Scientist: How does a minibinder grip a largely helical surface where greasy side chains and bare glycines lie among polar and charged groups? That is the problem posed by this site on a DUF305 domain-containing protein from Streptomyces.

The target sequence is: MSSKALRDAIHEMHASFDVIHAYIELAHRGVNSEQVQAILERIEAEAQRGGSAAHEAWLCTHRSP

The starting binder is: LPGLSPEERELLILEAQTIELLIQVFKKRFKESRELNYSTEEKFGIIEEISNLHDEVSAAIAGGIPASKEMIEILKEKLKQ

Predicted structure:
């Protein structure tokens, strides 16, 4: 496992975190009930992606002592 | 991890762990929202909770190793609830 794999996983983790932040900001601008549900679904999807990326980053650190 | 100092490596490990725990807290709240049929107001409450935690985690990561370690413990406790 190379440092590129770790950097890629961290980049994907940060990307997911940034997308979640963007949806949070959208909700703060005032949204209706339909939009609230849609925002929650988008955050949940990004949380799944971010969680996978975070786990991969963890694996990279434990395979390259 | 070639090219990283011990401090840089520890910061990356703590950042990954902090964000992973934060995402687990979000998933728990999403699951509760569906299972308990939250109202629109309750869903706005979840968004606000997520927003507050996102801000706190961002600040903790920017605060370095001690702040990240503290945030990790806070997030672990939230998962127990």
């Amino acid at each position: 496992m190379s440092s590129k794999a770790l950097r890629d996983a961290i980049h994907e983790m940060h990307a997911s975190f940034d997308v979640i932040h963007a949806y949070i900001e959208l909700a703060h601008r005032g949204v209706n009930s339909e939009q609230v549900q849609a925002i929650l679904e988008r955050i949940e999807a990004e949380a799944q992606r971010g969680g996978s990326a975070a786990h991969e980053a963890w694996l990279c650190t434990h395979r390259s002592p | 991890l070639p090219g990283l100092s011990p401090e840089e490596r520890e910061l990356l490990i703590l950042e990954a762990q902090t964000i992973e725990l934060l995402i687990q807290v979000f998933k728990k709240r999403f699951k509760e929202s569906r299972e308990l049929n939250y109202s629109t107001e309750e869903k706005f409450g979840i968004i606000e909770e997520i927003s507050n935690l996102h801000d706190e985690v961002s600040a903790a990561i920017a605060g370095g190793i001690p702040a990240s370690k503290e945030m990790i413990e806070i997030l672990k406790e939230k998962l127990k609830q």

Colleague: The binder lays two helices against the site. All structures and outcomes here come from computational predictions of the interface, not from measurement. Each variant is compared with the parent sequence, meaning the best design so far.

Scientist: What does I47W do in the binder's second helix?

Colleague: That variant is expected to be a weaker binder. Isoleucine rests against target A27 and L40, whereas with tryptophan the binder cannot be placed reliably. The large ring probably does not fit.

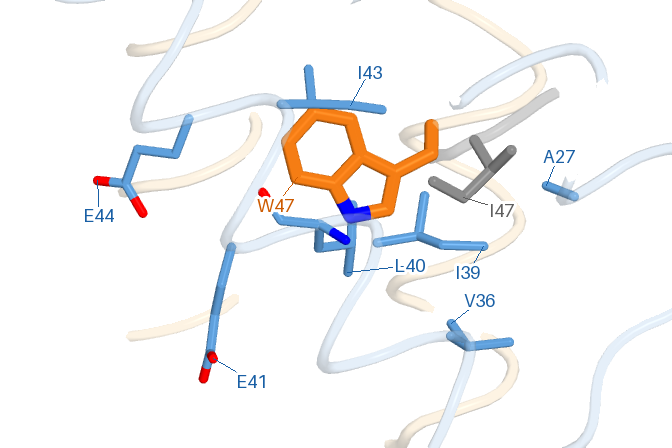
I47W is overlaid on the parent's pose near target A27 and L40, with the old side chain gray, the new one orange and target residues blue. Only one of the repeated predictions is pictured each time, with dashes for its possible hydrogen bonds; the discussion ignores those that don't recur across predictions.

Scientist: And K27I, in the first helix?

Colleague: The modelled interaction stays about the same. Lysine lies against target Q48 and hydrogen-bonds to it, while isoleucine only grazes it. New contacts may compensate: binder A16 meets target W58, and binder E20 hydrogen-bonds to target H55.

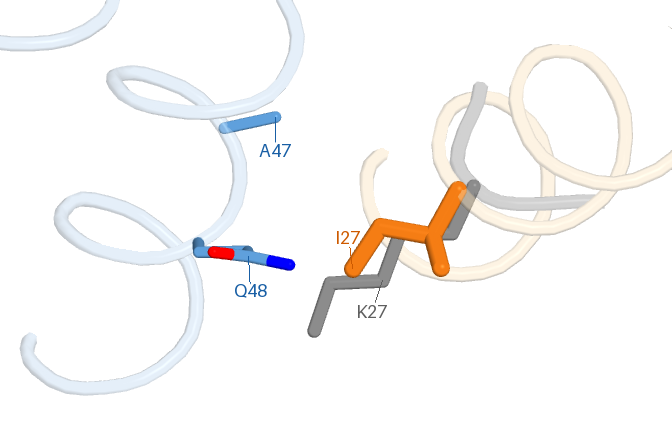
K27I is shown beside target A47 and Q48.

Scientist: What about H54Y, in the second helix?

Colleague: It is computed to be neutral. Histidine touches target F17, H21 and I24, and tyrosine keeps F17 and H21, so either ring seems to serve.

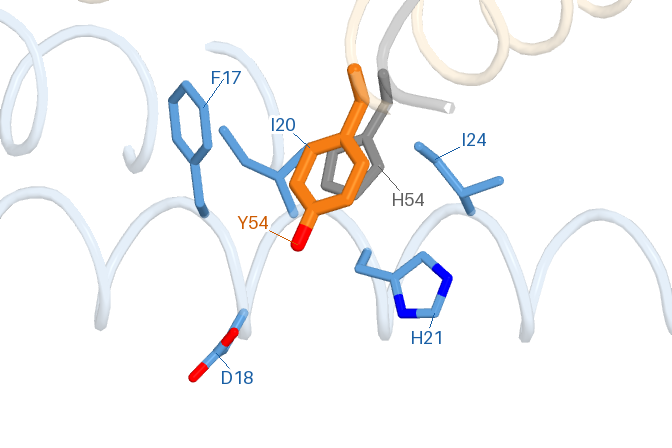
H54Y appears with target F17, H21 and I24.

Scientist: Does P2S, in the binder's opening loop, matter?

Colleague: Predicted binding is essentially unchanged. Proline only brushes target S3 and R7, so little seems lost when serine makes no lasting contact.

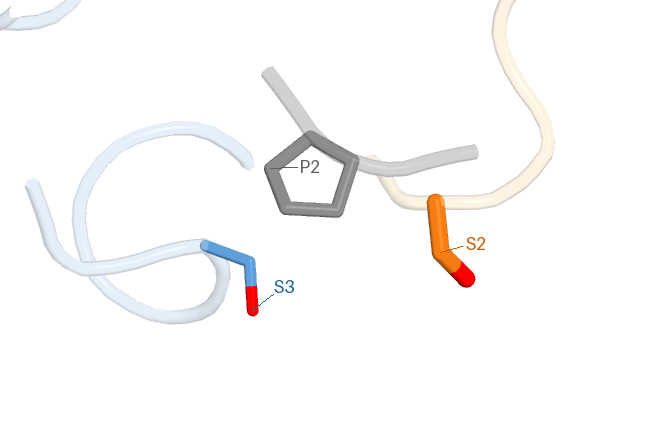
P2S is shown near target S3.

Scientist: How does R9S fare in the first helix?

Colleague: The variant is expected to bind about as well. Arginine's hydrogen bonds to the backbone of target T61 and S64 disappear with nothing in their place. Perhaps water satisfies those groups just as well.

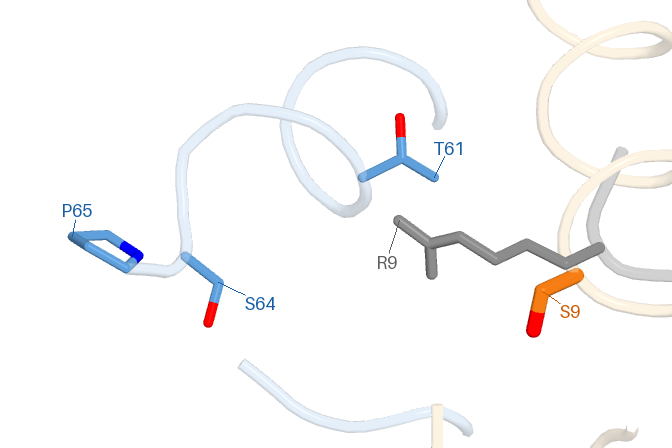
R9S is drawn with target T61, S64 and P65.

Scientist: What happens with K43A, in the second helix?

Colleague: The modelled interaction gets weaker. Lysine hydrogen-bonds to target Q37 and leans on L40, and the alanine variant has no dependable bound arrangement. A methyl group presumably replaces neither the polar tip nor the long hydrocarbon stem.

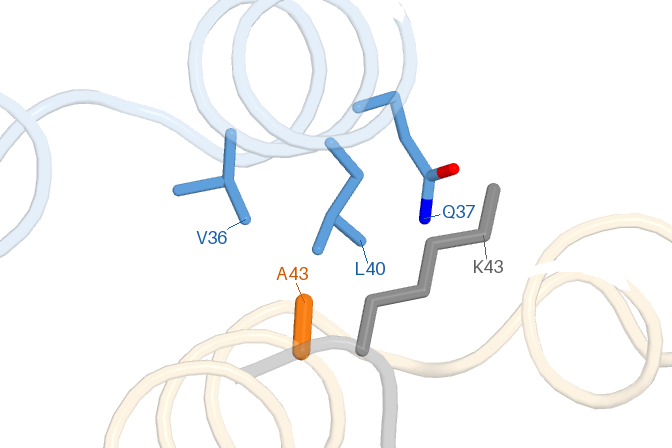
K43A is shown with target V36, Q37 and L40.

Scientist: And R34M, toward the end of the first helix?

Colleague: This change is computed to be unfavorable. Arginine forms a salt bridge with target E44, and with methionine the binder's placement becomes uncertain. Methionine is long but uncharged, which suggests that the charge pairing matters.

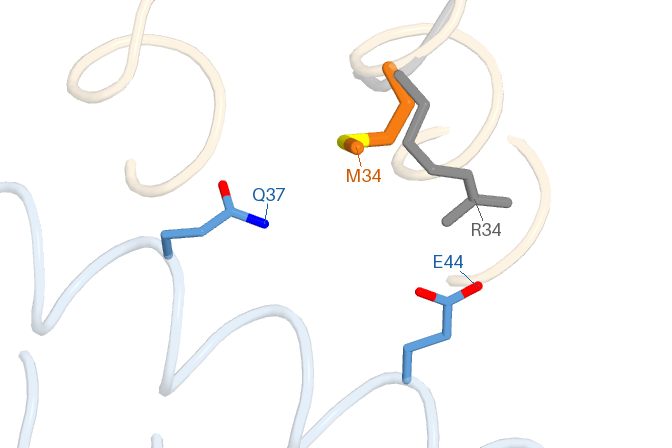
R34M is overlaid on the parent's pose beside target Q37 and E44.

Scientist: What does F30I do, a turn earlier?

Colleague: The modelled interaction gets much stronger, and this variant becomes the parent sequence. Both side chains sit against target L40, I43 and E44, so the contacts alone don't explain the gain. The smaller isoleucine may let the helices settle together. Binder A16 also picks up target W58, and binder E20 hydrogen-bonds to target H55, but both appeared with K27I without a net benefit.

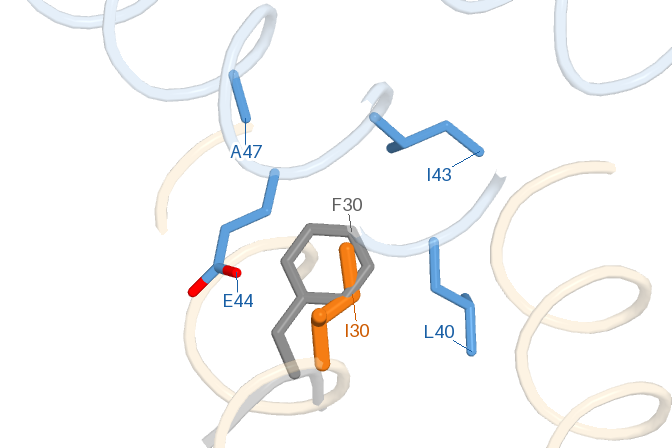
F30I appears among target L40, I43, E44 and A47.

Scientist: How does K27I behave on this parent sequence?

Colleague: It is again computed to be neutral. Lysine touches target A47 and hydrogen-bonds to Q48. Isoleucine rests against both, and binder I23 gains contact with target G50, so nonpolar contact may offset the lost bond. K27 stays.

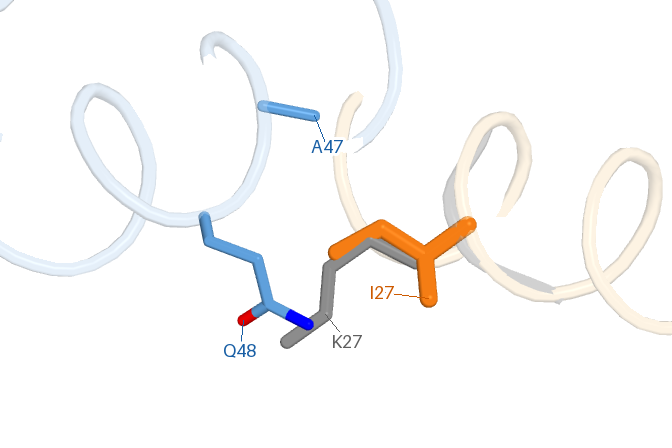
K27I is drawn next to target A47 and Q48.

Scientist: What about L12F, early in the first helix?

Colleague: A weaker binder is expected. Either residue contacts target I10, but farther off, binder H54 loses target I24 while binder E48 settles against target H28. The rigid ring may shift the binder, though the contacts give no clear cause.

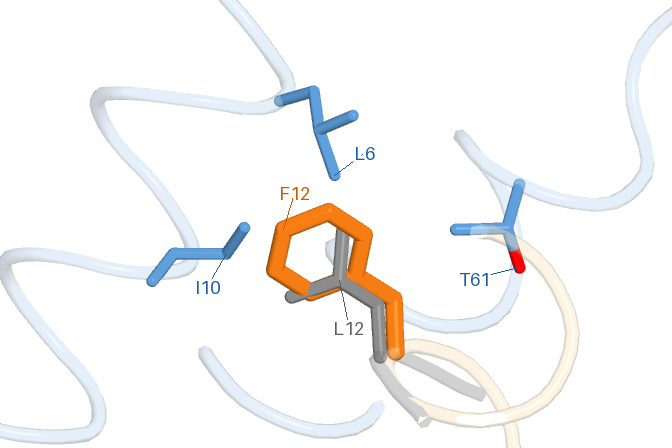
L12F is shown with target L6, I10 and T61.

Scientist: And I19H, midway along that helix?

Colleague: The modelled interaction holds level. Histidine keeps isoleucine's contact with target M13 and adds F17. Elsewhere, gains and losses seem to cancel: binder I23 and F26 reach target F17, for example, while binder L12, I46 and I50 lose target I10, L40 and I24, respectively.

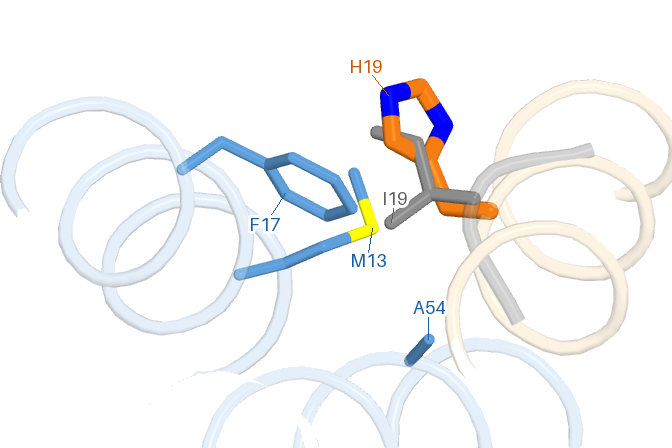
I19H appears beside target M13, F17 and A54.

Scientist: What comes of I50M, in the second helix?

Colleague: Expected binding is much the same. The side chain switches from target I24 to I43. The binder gains contacts with target G50 and F17 but gives up others, including its E20 hydrogen bond to target H55. That looks like an even trade.

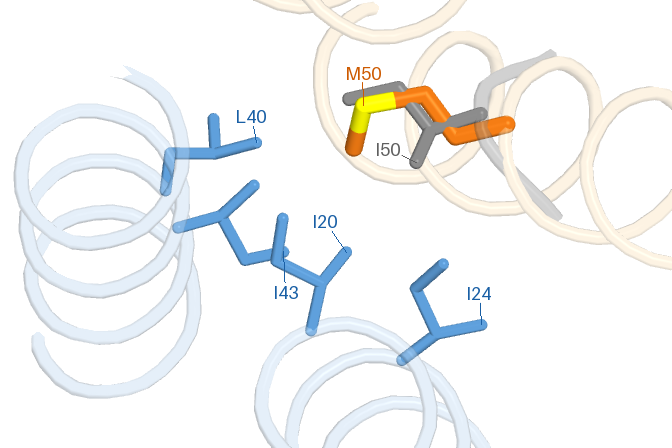
I50M is shown among target I20, I24, L40 and I43.

Scientist: How about A16I, in the first helix?

Colleague: This variant is expected to be a stronger binder, and the change joins F30I in the parent sequence. Alanine reaches only target W58, while isoleucine spans M13, A54, A57 and W58. It probably fills a hydrophobic hollow, outweighing losses that include the bond from binder E20 to target H55.

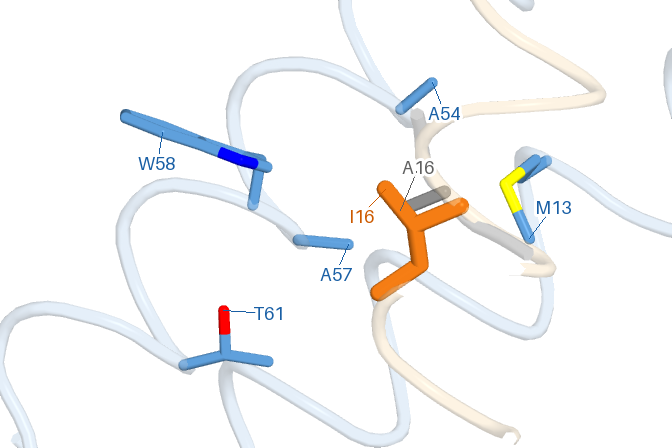
A16I is drawn with target M13, A54, A57 and W58.

Scientist: With those changes in place, what does H54Y do?

Colleague: It is still computed to be neutral. Both rings hydrogen-bond to the backbone of target F17 and lie against F17, H21 and I24. Binder S51 loses its contact with target I24 at no evident cost. H54 stays.

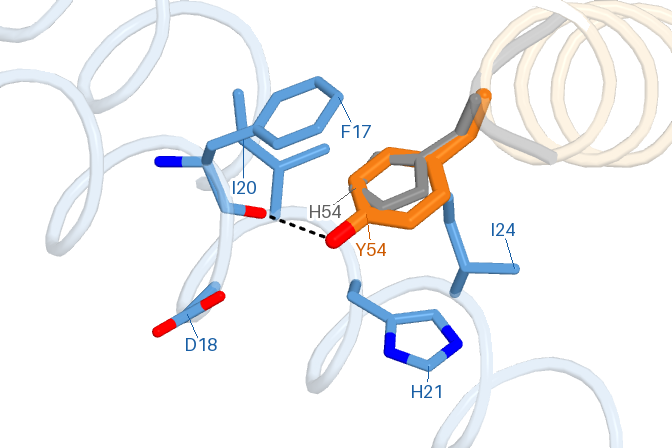
H54Y is shown alongside target F17, H21 and I24.

Scientist: And E48S, also in the second helix?

Colleague: The modelled interaction hardly changes, so the parent sequence stands. Glutamate hydrogen-bonds to target H28, and serine finds no consistent partner. That bond may barely repay the cost of shedding water.

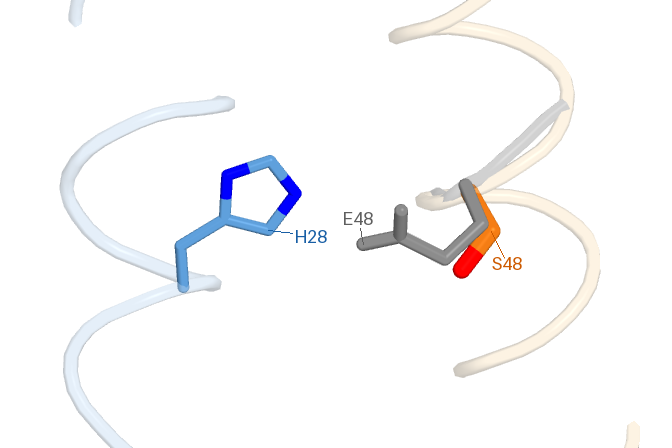
E48S appears near target H28.

Scientist: What does I23M do in the first helix?

Colleague: It is computed to be favorable and is carried forward. Isoleucine covers target A47, G50 and G51. Methionine keeps those and extends to S16, F17 and I20, while binder E20 regains its hydrogen bond to target H55. Glycines leave room on a helix surface, and a flexible, unbranched side chain can plausibly cross that space to the residues beyond.

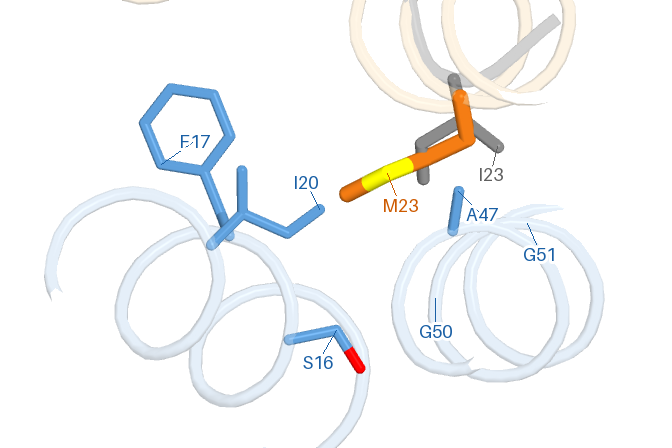
I23M is shown with target S16, F17, I20, A47, G50 and G51.

Scientist: Which design comes out best overall?

Colleague: A16I/I23M/F30I, which is expected to be a much stronger binder than the start.

Its sequence is: LPGLSPEERELLILEIQTIELLMQVFKKRIKESRELNYSTEEKFGIIEEISNLHDEVSAAIAGGIPASKEMIEILKEKLKQ

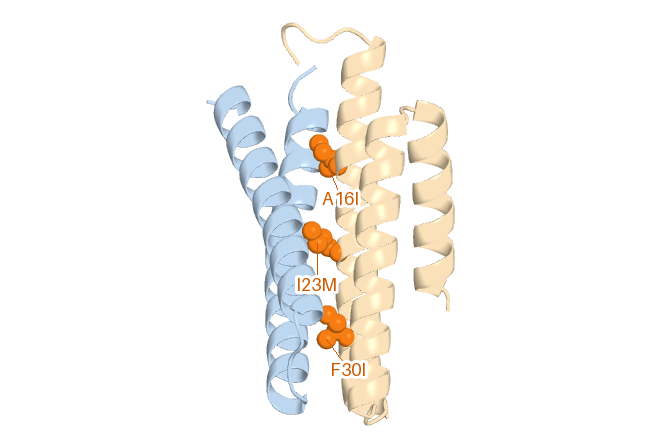
The whole final complex shows the target in pale blue and the binder in pale orange, with the A16I/I23M/F30I side chains as orange spheres.

Scientist: So what does this target want from a binder?

Colleague: The predictions favor a stripe of well-sized hydrophobic side chains along the binder's first helix. That means isoleucine at 16 against target M13, A54, A57 and W58, methionine at 23 between the target's glycines and F17, and isoleucine at 30 against target L40 and I43. They also favor keeping binder R34 paired with target E44, binder K43 reaching target Q37 and L40, and aliphatic residues at binder 12 and 47.

Binder positions 2, 9, 19, 27, 48, 50 and 54 tolerate the replacements tried, even where a hydrogen bond is lost. What the predictions disfavor is aromatic bulk at 12, 30 or 47, and trading the long, positive side chains at 34 and 43 for nonpolar ones.